# Designing a minibinder for a Chromatiales sulfotransferase

The target is a sulfotransferase from Chromatiales, possibly a single domain of it: MKLDRLAREGKACSPKKWIFVVGCYNSGTTLLHDVIASHPSVASMPREGQYCTDQLTIPSEVGLTRTWALNPERFVPRPGNEPDAEKLKRQWCGMMSDPRLPVFIEKSIPNAARIEWLNRHFDNAYFIALVRNGYAVAEGINRKAGQSVEIAAKQWQQSNRIMLDQLDKVEHKLILKYEDITAQPAEQMQNIMDFLGLDGSELLADRKWTVHGVTSNIRNMNKRSLSRLSQEDKEYIYQEARELLDYFDYSAEA

The starting binder, the first baseline, has 65 residues: MEEVTFPHGDENVTIRPTKNADGDIVFTVILRKKDGSGERIVDITSDDDQAPAGLDLIISVIKNR

Computed backbone of the complex, before any changes:
Amino acid sequence: MKLDRLAREGKACSPKKWIFVVGCYNSGTTLLHDVIASHPSVASMPREGQYCTDQLTIPSEVGLTRTWALNPERFVPRPGNEPDAEKLKRQWCGMMSDPRLPVFIEKSIPNAARIEWLNRHFDNAYFIALVRNGYAVAEGINRKAGQSVEIAAKQWQQSNRIMLDQLDKVEHKLILKYEDITAQPAEQMQNIMDFLGLDGSELLADRKWTVHGVTSNIRNMNKRSLSRLSQEDKEYIYQEARELLDYFDYSAEA
Amino acid sequence: MEEVTFPHGDENVTIRPTKNADGDIVFTVILRKKDGSGERIVDITSDDDQAPAGLDLIISVIKNR
């Protein structure tokens, strides 16, 4: 009902900047999205953007729970099967926390298939891409969706391949590793905020940024995830995802 | 996961975890002025398997302001 009304009668906002957080399942995209959205100039939706519109295919509704990249043609926009960008903007703008704010942030996991389309239809789009150890991601998909570790690894490999290929075609992109954020959180958050042109001292506050040494003791959850994998699981994961595991220098040891 | 409270600058910080209907952990971050002049409340969501990292990142962001 609300989505139908917004599609017909809503206004498509024109913020100064759109931020799209992209990455495979279990890479920390929700956390990063919400930390950035805590900035007073940033509006966000109450859920992933894919649940705030009727214009985007949702993986679970087509039998691809946490495995959208096994059938990417269902998610890649193409002539004759594109989302209606104006309806989408009306729906997303009407779901924003404050549509008057100058910066909007959105995250939907299958957007890795839509990066070029988003860049073309959303003015001044900035992409923050997260990559996490494929063994850890595959473990999470296996546990949460019941997919074999082979299928989960294929999802990780394929979604990141598609994401990287799409990012090569857009101007404003920052590609980050989960592992670097956990190891150097202050430095990585500063890099992100500089990239976005936002003052990091305003995250979770309206005060000036005051830099104080903080230990880099953010817990890296890879160790727990990797401890749940058998040696056989690790071998299957490598077989399915070796290209990008090797490219990112990821091993089954965190 | 337990609620965390600590002072920082002119504020007292409370981070209260709850689980939402999707099974994610929502950190309600309450930044309350020590002089009682106001407060700000922000929700930060984390996958449940990332919740310890999420708490650590929120604390890191606050303490580095």

All structures and changes in binding here are predictions, not measurements.

## The helix and the loops

Binder P52, in the helix, rests against target R219 and M221, and its backbone hydrogen-bonds to R219. What does P52->E do?

Result: The variant scores level with the baseline and is set aside. E52 still touches R219 but loses M221 and the hydrogen bond. The pose shifts, and new salt bridges from binder D48 to target R143 and binder D49 to target R132 may compensate.

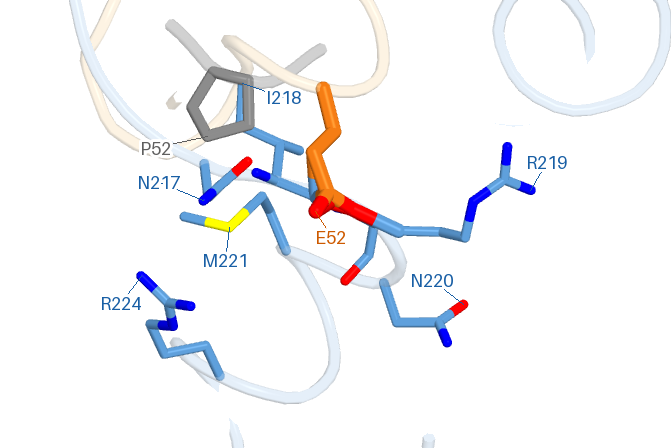
P52->E near target R219 and M221, with the old side chain gray, the new one orange and target residues blue. Only one of the repeated predictions is pictured each time, with dashes for its possible hydrogen bonds; a bond that most other predictions lack is treated as absent in the text.

Binder M1 has no lasting target contact, while P52 lies on target R219 and M221. What if M1->H accompanies P52->E?

Result: Predicted affinity is about unchanged, and the baseline stays. The binder moves, and neither H1 nor E52 finds a steady partner, suggesting that the proline's contacts are dispensable.

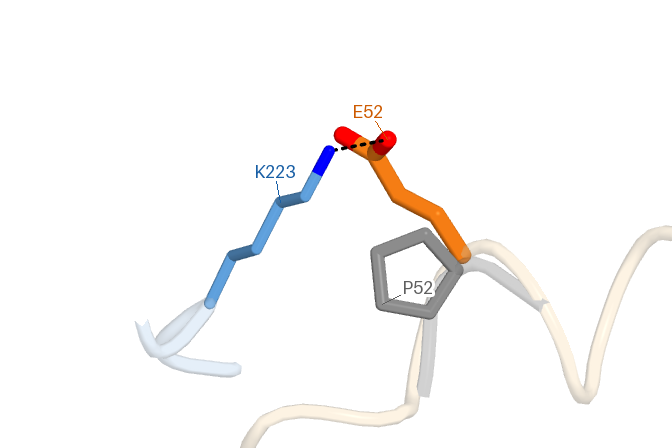
P52->E near target K223, with the old binder laid onto the new pose.

In a loop, binder D10 forms a salt bridge with target R207. How does D10->S fare?

Result: It ties with the baseline and is not kept. Serine gives up the charge and makes no stable contact. The bridge probably contributes little, as is common when water competes for both partners.

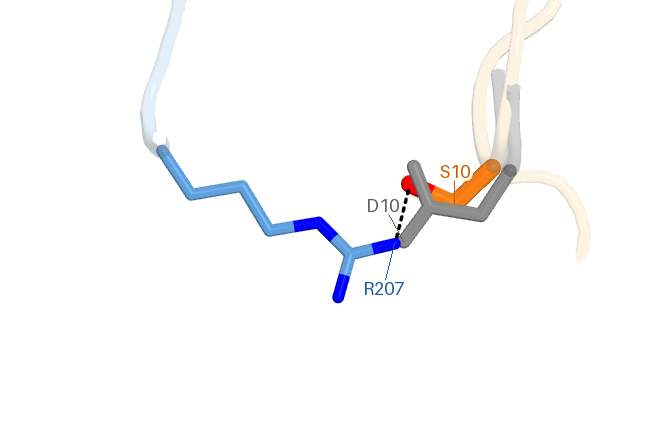
D10->S beside target R207.

Binder D56, in the helix, touches target I218 and R219, forming a salt bridge with R219 and a hydrogen bond to its backbone. What follows from D56->V?

Result: No real change in affinity is expected, so D56 remains. In a shifted pose, valine lies against target V214 and I218. Nonpolar contact may roughly repay the lost polar bonds.

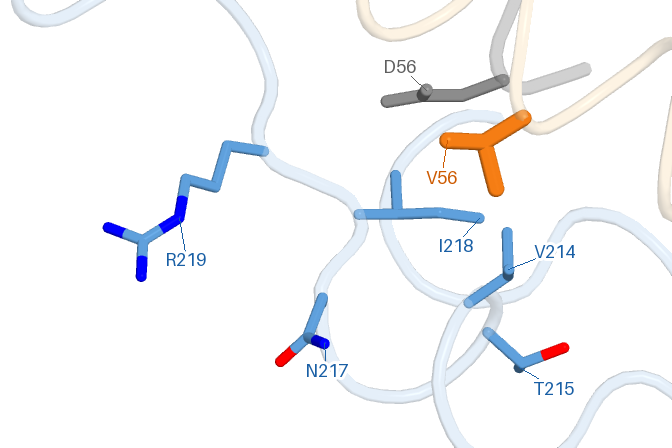
D56->V among target V214, I218 and R219.

Binder loop residue D48 grazes target K144, and helix residue N64 leans on target W209 and V214. What happens with D48->E and N64->S?

Result: The pair scores about the same as the baseline, which stands. E48 just reaches target R224, and S64 only brushes target A186. The asparagine's packing seems unnecessary here.

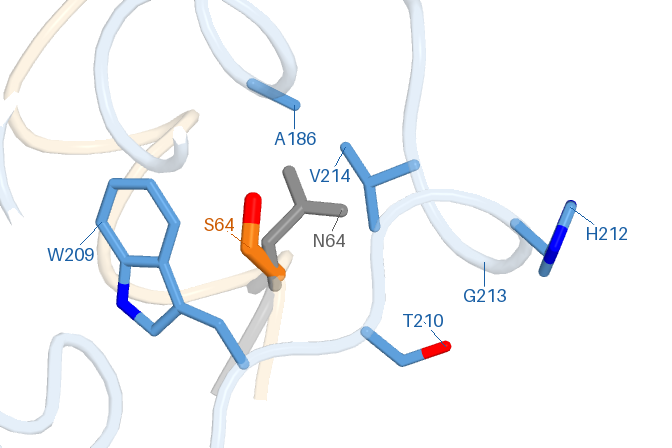
N64->S with target A186, W209 and V214.

## The hydrophobic patch and the acidic loop

Binder T45, in strand 4, touches target T30 and hydrogen-bonds to target D34. Helix residue L57 sits on a hydrophobic patch of target L31, M189 and I218. What do T45->S and L57->F do?

Result: Expected affinity holds steady, and neither edit is carried forward. Serine keeps a hydroxyl and the bonds to D34. Phenylalanine additionally reaches target L32, V35, I181 and P185, so the patch appears to accommodate a ring without clearly rewarding it.

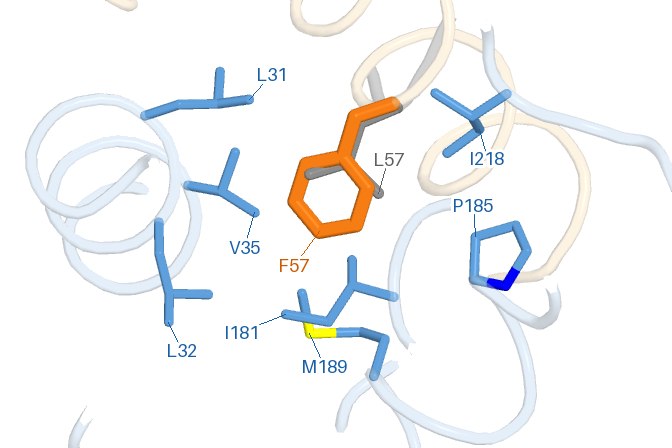
L57->F among target L31, V35, I181, P185 and M189.

Binder D47, in the loop after strand 4, lightly touches target N26, T30 and K144, while binder L57 occupies the patch. How does the design respond to D47->F with L57->S?

Result: This variant scores far below the baseline and is dropped. It cannot be placed reliably on the target. A small polar serine probably suits the oily patch poorly, although F47 may share the blame.

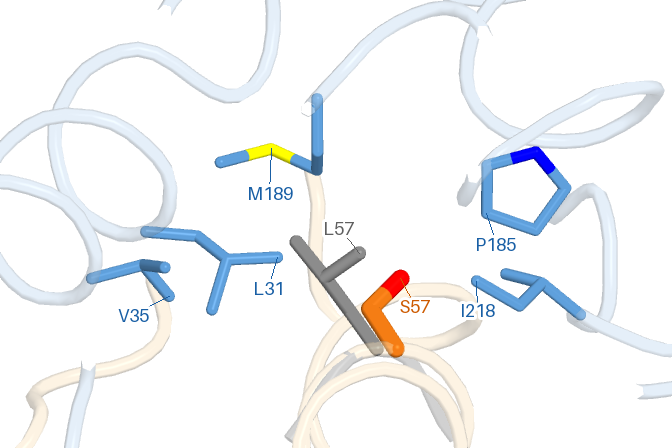
L57->S laid onto the earlier design's pose, near target L31, M189 and I218.

Neither binder S46 in strand 4 nor A51 in the helix touches the target consistently. What comes of S46->A with A51->G?

Result: The edits are expected to enhance affinity greatly, and the variant becomes the baseline. A46 skims target L31, and G51 has no steady partner. Elsewhere, binder T45 gains a backbone-to-backbone hydrogen bond with L31, and binder D24 and D48 form salt bridges with target K144 and R143, respectively, though some other contacts go. Removing the serine hydroxyl may let the strand settle beside nonpolar L31, but neither edit is tested alone.

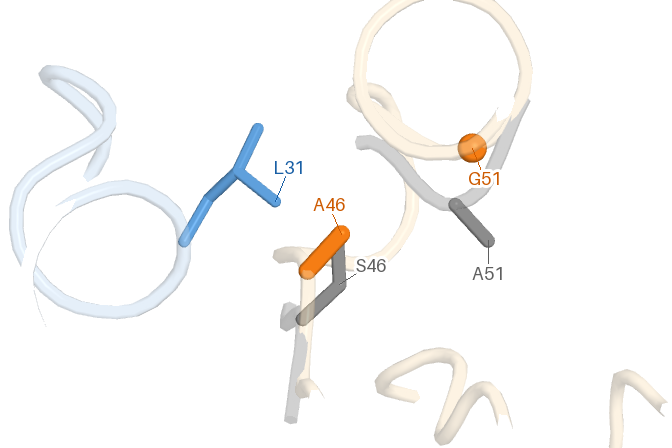
S46->A and A51->G with target L31.

Binder loop residue D49 now makes a salt bridge with target R132 and a hydrogen bond with target S225. Helix residue I62 rests on target L204. What about D49->N with I62->L?

Result: A large reduction in affinity is expected, and the baseline holds. L62 still meets L204, but N49 only grazes target R143, M221 and R228. Losing a negative charge among these arginines is the likelier cause.

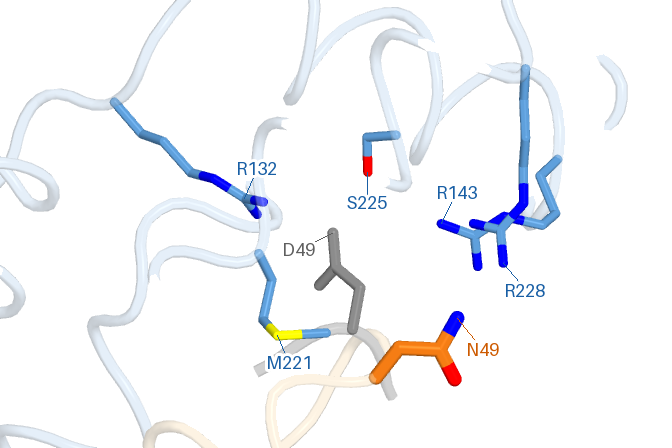
D49->N among target R132, R143, S225 and R228.

In this baseline, binder L57 nestles among target L31, V35, I181, P185 and M189. What is the effect of L57->G?

Result: The variant falls far below the baseline, with no dependable pose, so L57 stays. Glycine removes the side chain that covers the patch and can also destabilize a helix. Together with the serine and phenylalanine variants, this suggests that the position needs hydrophobic bulk.

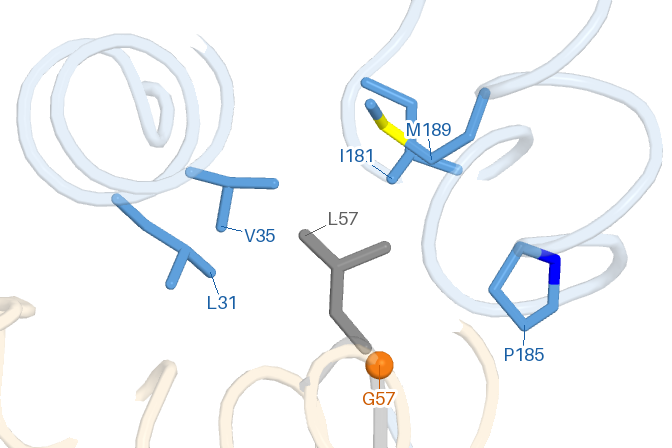
L57->G laid onto the earlier design's pose, with target L31, V35, I181, P185 and M189.

Binder P52 still lies on target R219 and M221, and binder I62 on target L204. How does P52->E fare with I62->V?

Result: This pair scores above the baseline and replaces it. E52 touches M221, while the shorter V62 hardly reaches L204. The pose shifts, bringing binder I25 onto target I218, binder V42 onto target R207 and binder A53 onto target Y178. That reseating may explain the gain. Since P52->E was neutral earlier, the benefit could come from valine, the combination or the changed baseline.

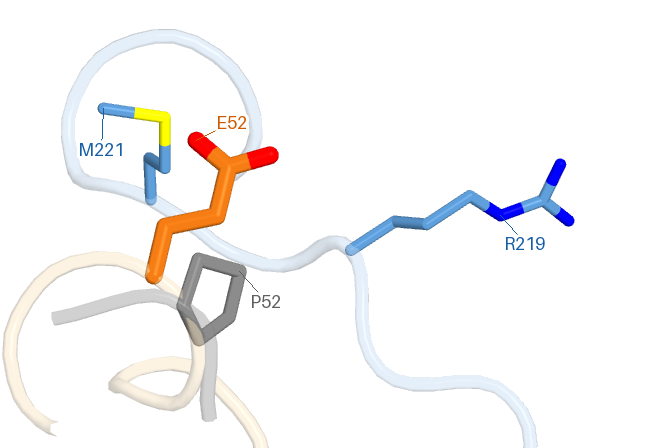
P52->E beside target R219 and M221.

Binder V26, in strand 3, has no regular partner. Binder D49 forms salt bridges with target R132 and R143 and hydrogen bonds with target N26 and S225, though it lies near the like-charged target E139. What do V26->F and D49->V bring?

Result: They are expected to reduce affinity sharply and are discarded. No trustworthy pose emerges. Valine cannot replace the aspartate's polar bonds, which fits the asparagine variant, but the bulk of F26 could also interfere.

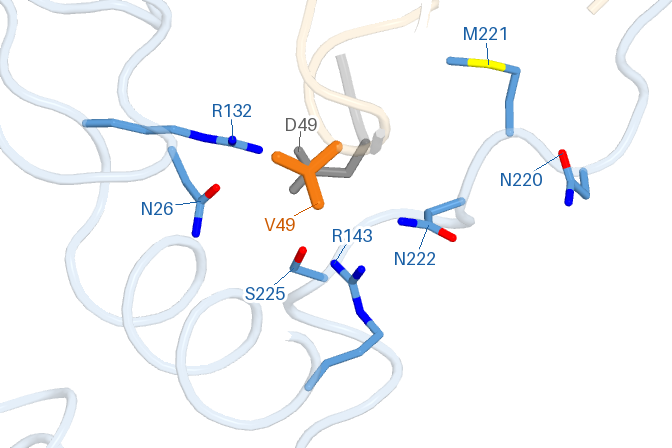
D49->V with target N26, R132, R143 and S225.

Binder loop residue Q50 hydrogen-bonds to the backbone of target N26 and lies against target Y178, while binder L57 covers the patch. What if Q50->D joins L57->F?

Result: The design scores far below the baseline, which is retained. F57 touches the same residues as leucine, and D50 trades the glutamine's contacts for a salt bridge with target R132. The pose shifts, and binder D24 loses its bridge to target K144. Phenylalanine was tolerated before, so suspicion falls on D50, which further crowds an acidic loop with charge, although the baseline has since changed.

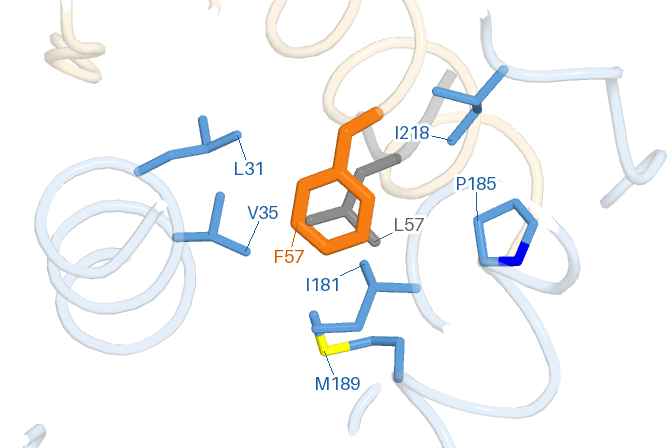
L57->F against target L31, V35, I181, P185 and M189.

## The N terminus, strands and helix

Binder M1 now rests on target I218. What does M1->H do by itself?

Result: It is expected to enhance affinity, and H1 enters the baseline. Histidine merely brushes target R219, but strand 4 engages target R207 differently: binder I41 gains packing and a backbone-to-backbone hydrogen bond, and binder D43 gains a salt bridge. The benefit is probably indirect and dependent on context, since this edit made no difference alongside P52->E in the starting design.

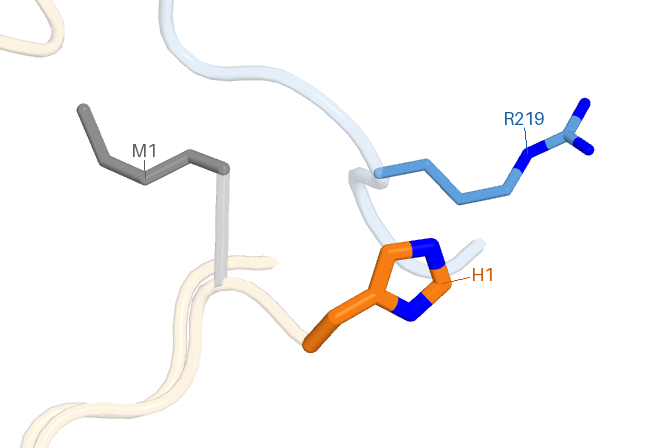
M1->H near target R219, with the old binder laid onto the new pose.

Binder P17, in strand 2, contacts target I218 and M221, and binder A46 sits against target L31. How do P17->I and A46->Y fare?

Result: The variant lands far below the baseline and is not adopted. Its pose is uncertain. Tyrosine may be too large for the space beside L31, or replacing proline may disturb strand 2; the pair cannot separate these possibilities.

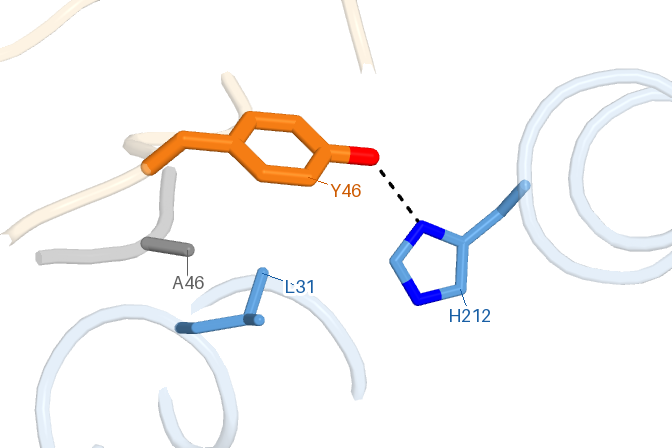
A46->Y with target L31 and H212.

Binder T5, in strand 1, makes no persistent contact, while binder D43 pairs with target R207 and touches target V211. What follows from T5->R with D43->R?

Result: Expected affinity drops steeply, leaving the baseline in place. R5 finds no partner, and R43 only skims target D34 and W209. The salt bridge disappears, as does binder I41's hold on R207. Repulsion between R43 and R207 is a plausible cause.

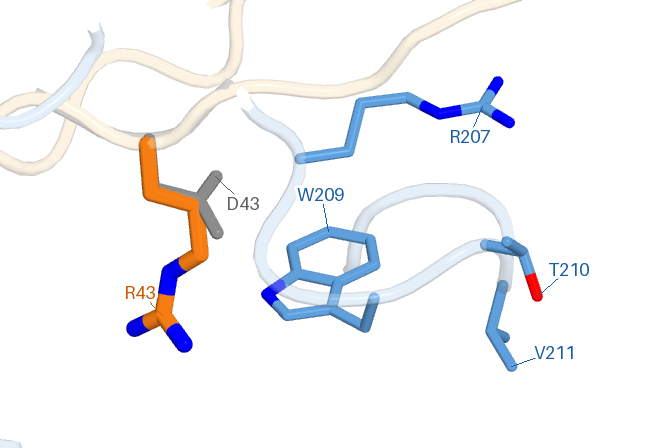
D43->R near target R207, W209 and V211.

Binder H1 makes only glancing contact with target R219. What happens with H1->L?

Result: Leucine scores far below the baseline, so histidine stays. L1 has no steady contact, and the links from binder I41 and D43 to target R207 vanish. They seem to depend on histidine in this setting, though its own contacts do not explain why.

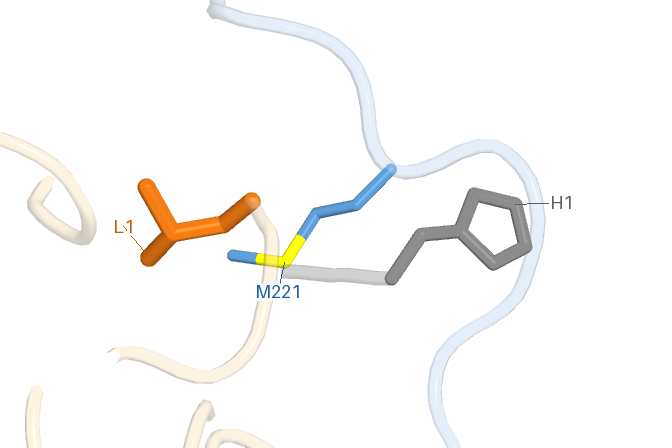
H1->L near target M221, with the old binder laid onto the new pose.

In the binder's helix, E52 lies against target K223, and D56 just reaches target P185. What do E52->R and D56->G do together?

Result: They are expected to reduce affinity greatly, and neither is kept. G56 still grazes P185, while R52 presses against the like-charged target R219. The pose shifts, and binder D43 loses its bridge to target R207. Charge repulsion, a helix loosened by glycine, or both may be responsible.

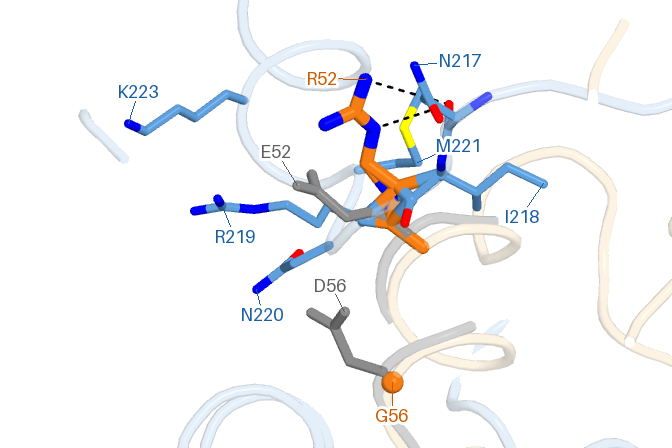
E52->R and D56->G near target I218, R219, M221 and K223.

## The whole interface

The best design carries M1->H, S46->A, A51->G, P52->E and I62->V. It scores far above the starting binder, and its interface is predicted with confidence.

Final sequence: HEEVTFPHGDENVTIRPTKNADGDIVFTVILRKKDGSGERIVDITADDDQGEAGLDLIISVVKNR

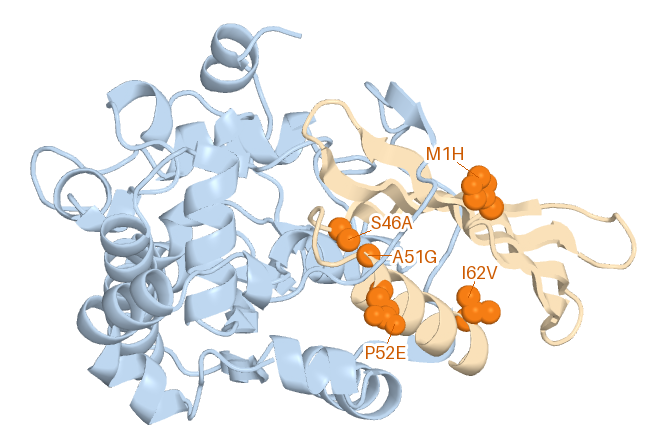
The final complex, with the target pale blue, the binder pale orange and side chains that differ from the start as orange spheres.

The predictions favor a substantial hydrophobic side chain at binder position 57, facing target L31, I181, P185 and M189. Leucine suffices, phenylalanine shows no advantage, and variants with serine or glycine fare badly.

Along binder strand 4, they favor backbone hydrogen bonds from I41 to target R207 and from T45 to target L31, supported by an acid at 43 and a small nonpolar residue at 46. In the following loop, binder D48 and D49 supply negative charge for target R132, R143, K144 and R224, while neutral binder Q50 meets target N26 and Y178.

Histidine is preferred at binder position 1 in this context, apparently through its effect on strand 4. Binder A46 with G51, and E52 with V62, are supported only as pairs. The predictions argue against removing the charge at 49, adding an acid at 50, placing arginine at 43 or 52, or putting a large ring at 46, although each of these warnings comes from a variant with a second edit.